Q: The target is the C-terminal domain of a CgmR-like TetR transcriptional regulator from Collimonas pratensis. Its sequence is: MVVAMIDDMFEHTRSLVEQAIKMEKDVPNTILRSMVRLTADVSGRMKDFSQGLFQSAVAEEPRVIEPFSQFYGDYWAKIVEEAQDPVRALMIWTSVEGLILLDSYKPPPYTHEQRNALVELLLVEATHA

The starting binder is an antibody Fv: VH: QVQLLESGAVLARPGTSVKISCKASGFDFTAFYLHWVKQRPGQGLEWIGGNLPFNNNQMYDPKFQGRVTITADTSTSTVFMELSSLRSEDTAVYYCARIFEPPTSYWGQGTLVTVSS VL: DIQMTQSPSSLSASVGDRVTITCKASQDIVNFLSWYQQKPEKAPKSLIYYAYNLADGVPSRFSGSGSGTDYTLTISSLQPEDFATYYCLQLFDLPFTFGGGTKVEIK

A model of the two together, with the target as the first chain:
Amino acid sequence: MVVAMIDDMFEHTRSLVEQAIKMEKDVPNTILRSMVRLTADVSGRMKDFSQGLFQSAVAEEPRVIEPFSQFYGDYWAKIVEEAQDPVRALMIWTSVEGLILLDSYKPPPYTHEQRNALVELLLVEATHA
Amino acid sequence: QVQLLESGAVLARPGTSVKISCKASGFDFTAFYLHWVKQRPGQGLEWIGGNLPFNNNQMYDPKFQGRVTITADTSTSTVFMELSSLRSEDTAVYYCARIFEPPTSYWGQGTLVTVSS
Amino acid sequence: DIQMTQSPSSLSASVGDRVTITCKASQDIVNFLSWYQQKPEKAPKSLIYYAYNLADGVPSRFSGSGSGTDYTLTISSLQPEDFATYYCLQLFDLPFTFGGGTKVEIK
């Protein structure tokens, strides 16, 4: 049940990333740029499942880790293959994941202005990675 | 503070071309799509096309393809829209905008192009 | 091309009313929908991005909802400054397409 819901969320996220790839044909680092853009969806279903449900679901059903591992493994391999500087790509990816995590805090440790500035910087870094 | 500053109003004759500009400041020009949006007097908004200056990645509505070219000059942080074979229905306000990239949009002030004989 | 059918095309409402505006896409747009407000002689202003997320500086009386093909902008308590025309825009597939607009008039 929970594993199937998590799989559906990641399929939704895959469709968003694949749409970006379609639009940005011949633009390097499109997957990484898409991940940065998705941080703007602070009310997104993906964020809810990546934090609240993951922690709760792992306690109830350890097999829920597998969809997360598959999702990140698939995209990380593609990002590394595409990037000129894979360590910079890792920095950007971990910053994206950090934003998603820290957005769930009440309050988050940053202002709206700081968050927006970071997202803009991450998009610039992803473009040139 | 992001700013998009468009060029001034243009009066043109049918069959000619117009080239209008949008100068960007306050962000890294190369990393963000800049778009052009048309609005005829008293009418709604219509997307024309966009450009990612990093590699000049261009996208257009097919209705305008063949008559419109959207280019960028990274040395001046300026995006251009050239519209050719002007018709009376091209009379409109043309906005440049950064709208593909969340969390908010930025819009130029609009450029009125008037096509009359 | 993805067709965006926006309704109503216009409405009249009183200050304090709850107003809803809908956009229907001809295919699933996967929440790639933004809402804009435009006042006469002004550039549009962003209200909502990714169907749900309030843009910076936008009052909390504005909210977005929906999924798939059906999306709604809600103004919970209409204010005098909310007199404007509202547009949705799908950003899922090229060409990007606006809805036809909804003119909100205050009685």
């Amino acid at each position: 049940m929970v594993v199937a819901m998590i799989d559906d969320m990641f399929e939704h996220t895959r469709s968003l990333v694949e749409q970006a790839i379609k639009m940005e044909k011949d633009v390097p680092n499109t997957i990484l740029r898409s991940m940065v853009r998705l941080t703007a969806d602070v009310s997104g279903r993906m964020k809810d499942f990546s934090q609240g449900l993951f922690q709760s679901a792992v306690a109830e059903e350890p097999r829920v880790i597998e969809p997360f591992s598959q999702f990140y493994g698939d995209y990380w391999a593609k990002i590394v293959e595409e990037a000129q500087d894979p360590v910079r790509a890792l920095m950007i990816w971990t910053s994206v994941e950090g934003l998603i995590l820290l957005d769930s805090y009440k309050p988050p440790p940053y202002t709206h202005e700081q968050r927006n500035a970071l997202v803009e910087l991450l998009l610039v870094e992803a473009t040139h990675a | 503070q992001v700013q998009l500053l468009e060029s001034g109003a243009v009066l043109a004759r049918p069959g000619t071309s117009v080239k209008i500009s949008c100068k960007a400041s306050g962000f890294d020009f190369t990393a963000f799509y800049l778009h052009w949006v048309k609005q005829r007097p008293g009418q709604g908004l219509e997307w024309i096309g966009g450009n990612l200056p990093f590699n000049n990645n261009q996208m257009y509505d097919p209705k305008f393809q063949g008559r419109v070219t959207i280019t960028a000059d990274t040395s001046t942080s300026t995006v251009f829209m050239e519209l050719s074979s002007l018709r009376s229905e091209d009379t409109a306000v043309y906005y440049c905008a950064r709208i593909f990239e969340p969390p908010t949009s930025y819009w130029g002030q609009g450029t009125l192009v008037t096509v009359s004989s | 091309d993805i067709q965006m059918t926006q309704s109503p095309s216009s409405l009249s409402a009183s200050v304090g009313d709850r107003v809803t505006i809908t956009c229907k896409a001809s295919q699933d747009i996967v929440n790639f929908l933004s809402w804009y407000q435009q006042k006469p002689e002004k550039a549009p202003k962003s209200l909502i991005y990714y169907a749900y997320n309030l843009a910076d500086g936008v009052p909390s009386r504005f909210s977005g909802s929906g999924s798939g093909t059906d999306y709604t902008l809600t103004i919970s308590s209409l204010q005098p400054e909310d007199f404007a025309t509202y547009y949705c825009l799908q950003l899922f597939d090229l060409p990007f397409t606006f809805g036809g607009g909804t003119k909100v008039e205050i009685k």

What is the site like?

A: It is mostly helical, mixing hydrophobic residues such as Leu16, Leu123 and Val124 with charged ones such as Arg33, Arg37 and Glu120. All structures and binding effects here are computed predictions, not laboratory measurements. Binder residues carry H: or L: for the heavy or light chain and are numbered sequentially along each; target residues have no prefix.

Q: What does H:D28V + H:E101H do?

A: H:Asp28 rests against Val124, while H:Glu101 forms salt bridges with Arg33 and Arg37 and touches Leu123. The mutant is predicted to bind far more weakly than the start, which remains the incumbent, or best design so far. No reliable pose emerges. Losing an acid between two arginines is a plausible cause, though either swap could contribute.

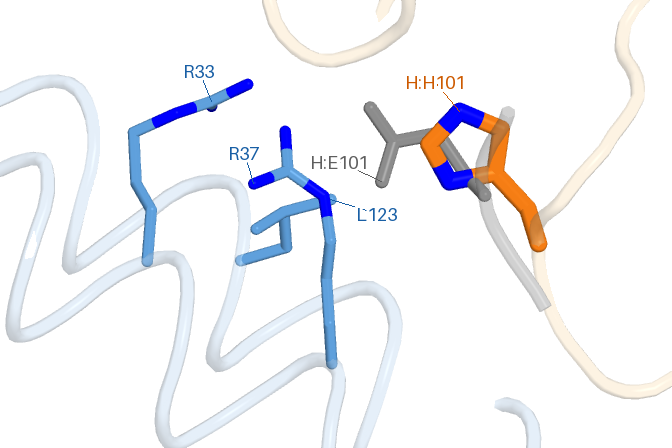
H:E101H is overlaid on the starting pose near Arg33, Arg37 and Leu123, with the old side chain gray, the new one orange and target residues blue. Dashes in these pictures mark polar contacts in a single prediction; a bond that most other predictions lack is treated as absent in the text.

Q: What about H:A31L + L:V30A?

A: H:Ala31 touches Val124 and Thr127, and its backbone hydrogen-bonds to Arg33. L:Val30 meets His12 and Leu16. Computed binding goes down sharply, leaving the binder's placement uncertain. Leucine may crowd a snug spot, while alanine may cover too little of Leu16.

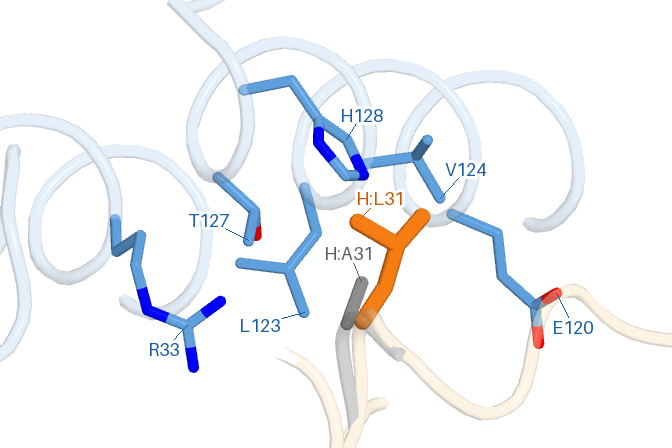
H:A31L is overlaid on the starting pose near Arg33, Val124 and Thr127.

Q: And L:Y50R + L:N53L?

A: L:Tyr50 lies against Ala40 and Asp41, and L:Asn53 hydrogen-bonds to the loop from Asp41 to Ser43. The predicted loss is large, with no dependable pose. Leucine's side chain cannot make those bonds, and arginine may replace a flat ring poorly, even beside an acid.

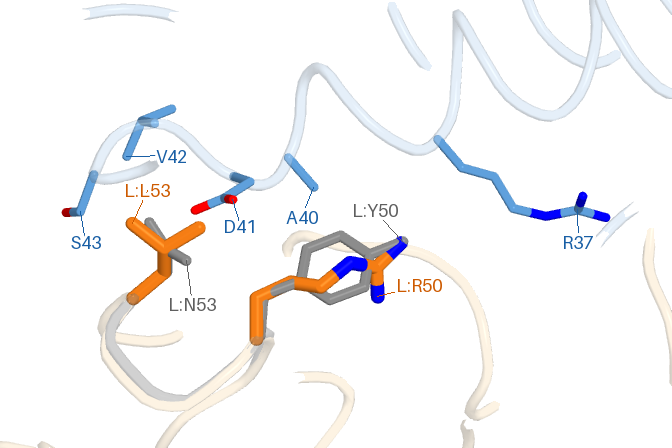
L:Y50R + L:N53L is overlaid on the starting pose near Ala40, Asp41 and Ser43.

Q: How does H:A31E + L:Y50L fare?

A: These swaps replace the alanine beside Val124 and Thr127 and the tyrosine over Ala40 and Asp41. Predicted binding is much weaker, and the new contacts are unresolved. Glutamate may be too bulky there, and leucine lacks tyrosine's broad face.

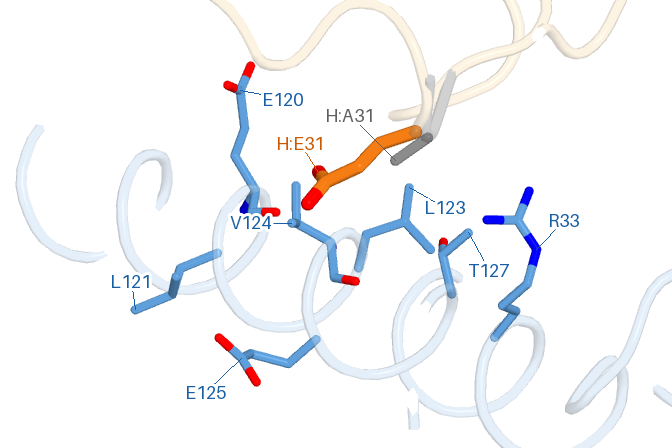
H:A31E is overlaid on the starting pose near Arg33, Glu120 and Val124.

Q: What happens with H:F32E + L:D56V?

A: H:Phe32 covers Glu120, Leu123 and Val124, and L:Asp56 hydrogen-bonds to Asn116. Computed binding goes far down, without a trustworthy pose. Likely costs include trading a hydrophobic ring for an acid beside Glu120 and losing the bond to Asn116.

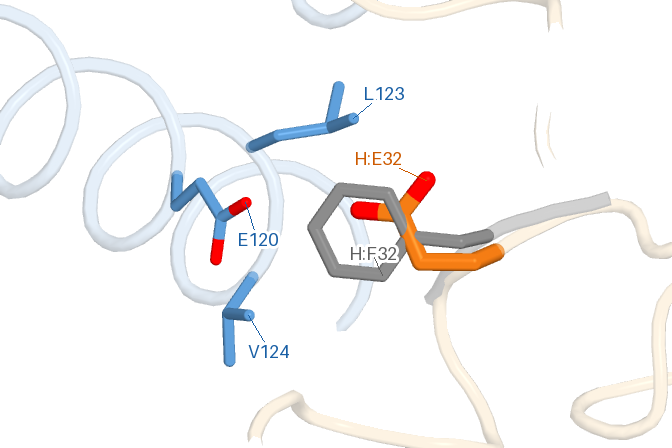
H:F32E is overlaid on the starting pose near Glu120, Leu123 and Val124.

Q: What about H:P102V + H:P103H?

A: In CDR-H3, H:Pro102 touches Arg37 and Ala40, and H:Pro103 touches Asn116. This mutant is predicted to bind more tightly and becomes the incumbent. Both positions keep their partners, and histidine adds a hydrogen bond to the Asn116 backbone. H:Phe100 shifts from Met23 to Leu123, while H:Glu101 loses Leu123 and its Arg33 salt bridge. The new bond, or a loop freed from rigid prolines, may explain the gain.

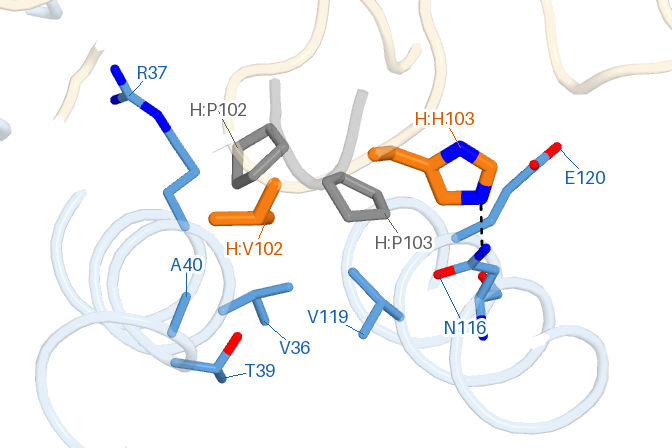
H:P102V + H:P103H is shown with Arg37, Ala40 and Asn116.

Q: And H:F32N + H:F54W?

A: H:Phe32 covers Glu120, Leu123 and Val124, while H:Phe54 sits against Pro28, Thr127 and His128. There is a large predicted loss against the incumbent, and no clear placement. Asparagine probably gives up hydrophobic coverage, and tryptophan may be too big.

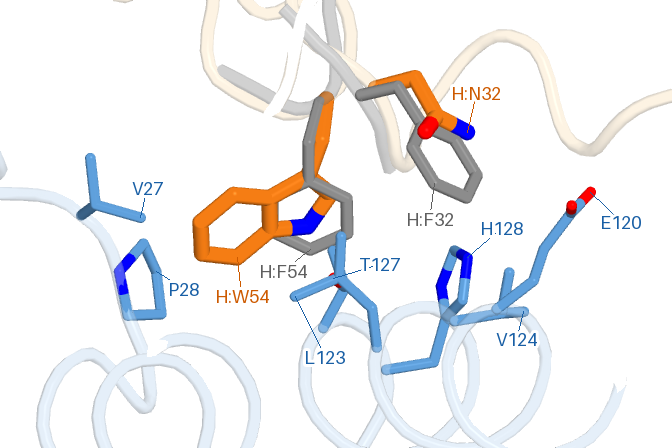
H:F32N + H:F54W is overlaid on the incumbent's pose near Pro28, Val124 and His128.

Q: What does H:L52P + H:R98T do?

A: H:Leu52 contacts Val27 and Arg33, and H:Arg98 forms a salt bridge with Glu120. Predicted binding is far weaker, with the pose undetermined. Threonine cannot supply that charge pair, and proline may distort CDR-H2.

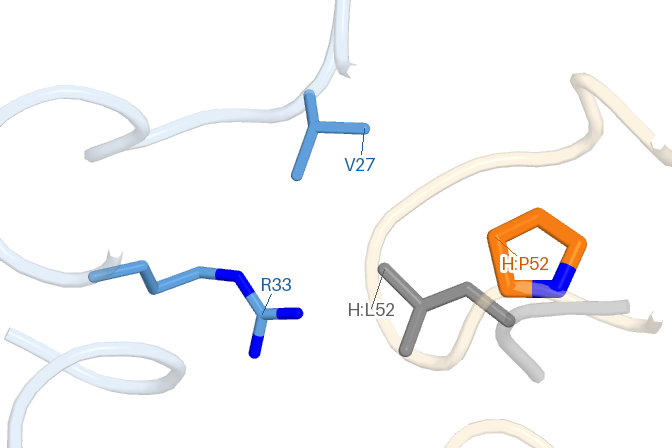
H:L52P is overlaid on the incumbent's pose near Val27 and Arg33.

Q: How about H:F32I + H:F54N?

A: The first ring meets Glu120, Leu123 and Val124, the second Pro28, Thr127 and His128. Computed binding goes down steeply. Isoleucine retains only Glu120 and asparagine only Thr127, suggesting that smaller side chains cannot span this surface.

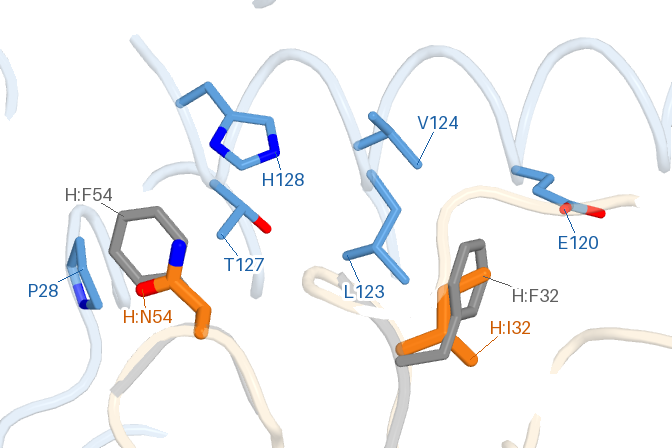
H:F32I + H:F54N is shown with Pro28, Glu120, Val124 and Thr127.

Q: And L:V30F + L:N31D?

A: In the incumbent's CDR-L1, L:Val30 touches only Leu16, and L:Asn31 has no stable partner. The result is a predicted gain, so both swaps carry forward. Phenylalanine spreads across His12, Ser15 and Leu16. H:Glu101 regains Arg33 and Leu123, H:Phe100 moves to Ala40, and H:His103 loses its bond to Asn116. The ring's wider coverage may outweigh placing aspartate near the like-charged Asp41, but neither swap is tested alone.

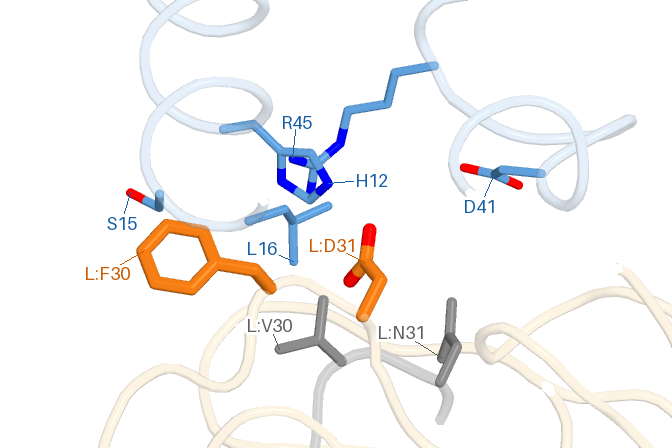
L:V30F + L:N31D is shown with His12, Ser15, Leu16 and Asp41.

Q: What happens with H:D28V + L:A55E?

A: H:Asp28 leans on Val124, while L:Ala55 makes no lasting contact. The mutant is predicted to bind much more weakly. Valine still meets Val124, and glutamate finds no steady partner. Elsewhere, L:Phe32 picks up Leu38, but CDR-H3 loses contacts with Ala40 and Leu123 and a hydrogen bond to Glu120. The swapped residues' own contacts do not explain the result.

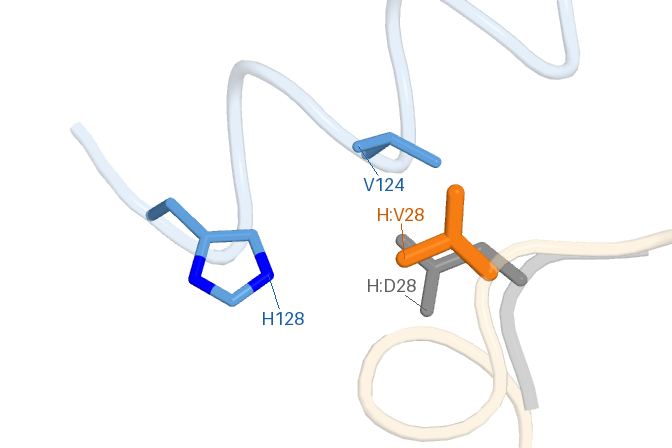
H:D28V is shown with Val124 and His128.

Q: What about H:V102G + L:Y52N?

A: H:Val102 now nestles among Val36, Val119, Glu120 and Leu123, while L:Tyr52 grazes Asp41 and Ser43. Predicted binding is weaker. Glycine only brushes Arg37 and Val119, and asparagine makes no stable contact. H:Phe100 shifts to Val119 and Leu123, and H:Glu101 loses its Arg33 bridge. Removing valine probably leaves a hydrophobic patch less well filled.

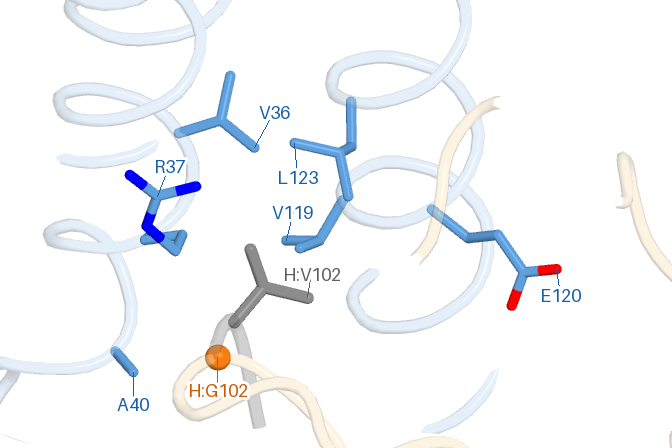
H:V102G is shown with Val36, Val119, Glu120 and Leu123.

Q: And H:A31P + H:L52G?

A: H:Ala31 still meets Arg33, Val124 and Thr127, and H:Leu52 touches Val27. A large predicted loss follows, with no convincing pose. Proline may strain the backbone that bonds to Arg33, while glycine leaves no side chain to cover Val27.

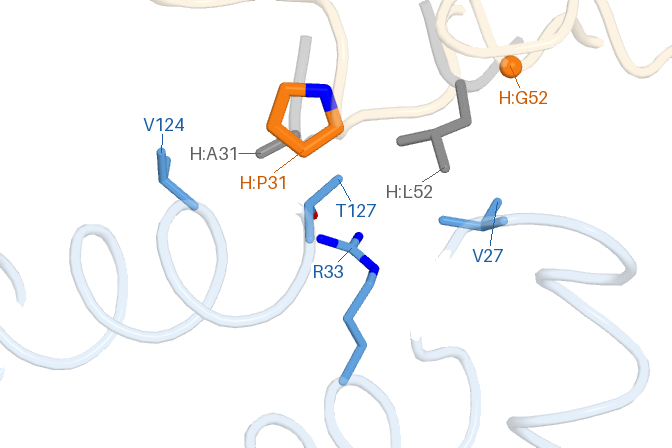
H:A31P + H:L52G is shown with Val27, Arg33, Val124 and Thr127.

Q: How does H:I99L + L:F32P fare?

A: Neither H:Ile99 nor L:Phe32 touches the target consistently in the incumbent. Computed binding goes up, and both swaps are kept. Proline contacts Leu16, leucine still has no steady partner, and L:Asn53 loses its bonds to the backbone of Val42 and Ser43. Proline may help shape CDR-L1 against the helix, though an indirect effect of leucine is also possible.

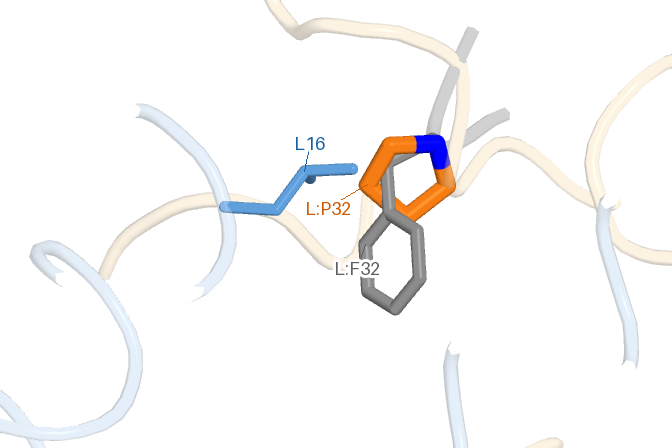
L:F32P is shown with Leu16.

Q: What does H:F54Y + H:N57D do?

A: H:Phe54 lies against Pro28, Thr127 and His128, and H:Asn57 against Val27. Predicted binding is about the same, so the incumbent stays. Both new residues keep those contacts, with aspartate near the like-charged Asp26. The L:Phe92 backbone gains a hydrogen bond to Gln19, while H:Tyr33 loses one to Glu24. Similar shapes probably preserve the fit.

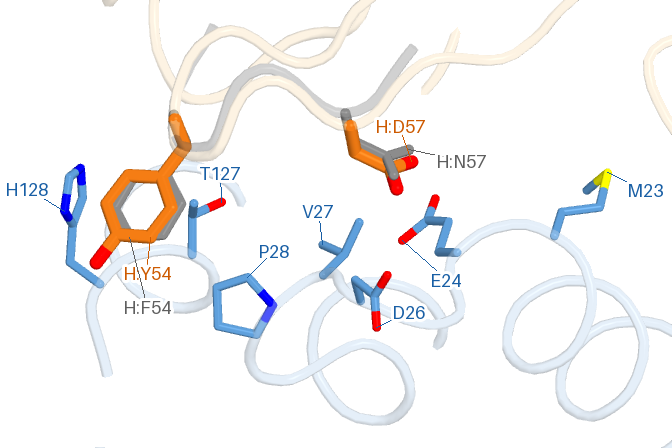
H:F54Y + H:N57D is shown with Asp26, Val27, Pro28 and His128.

Q: Which design is best overall?

A: The one carrying H:I99L + H:P102V + H:P103H + L:V30F + L:N31D + L:F32P. It is predicted to bind far more tightly than the start, with a confidently modelled interface. Its sequence is: VH: QVQLLESGAVLARPGTSVKISCKASGFDFTAFYLHWVKQRPGQGLEWIGGNLPFNNNQMYDPKFQGRVTITADTSTSTVFMELSSLRSEDTAVYYCARLFEVHTSYWGQGTLVTVSS VL: DIQMTQSPSSLSASVGDRVTITCKASQDIFDPLSWYQQKPEKAPKSLIYYAYNLADGVPSRFSGSGSGTDYTLTISSLQPEDFATYYCLQLFDLPFTFGGGTKVEIK

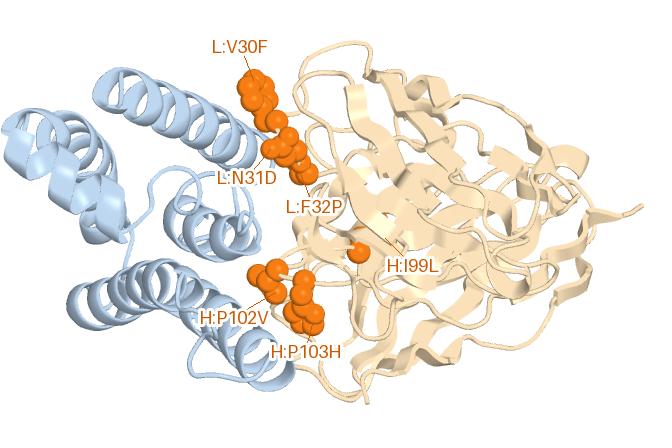
The whole complex shows the target in pale blue and the binder in pale orange, with side chains changed from the start as orange spheres.

Q: What does this target want from a binder?

A: The predictions favor aromatic rings at H:Phe32 and H:Phe54 along the helix from Glu120 to His128, with tyrosine apparently tolerated at the latter and a small H:Ala31 nearby. They favor complementary charges, with H:Arg98 facing Glu120 and H:Glu101 facing Arg33 and Arg37. Predicted gains accompany hydrophobic H:Val102 beside hydrogen-bonding H:His103, and L:Phe30 and L:Pro32 over Leu16. Retaining H:Leu52 on Val27, and L:Tyr50 and polar L:Asn53 near Ala40, also looks favorable.

They disfavor shrinking those rings, putting bulk or proline in place of H:Ala31, removing the paired charges, or cutting hydrophobic contacts back to glycine. Because every mutant pairs two swaps, each single-position preference remains an inference.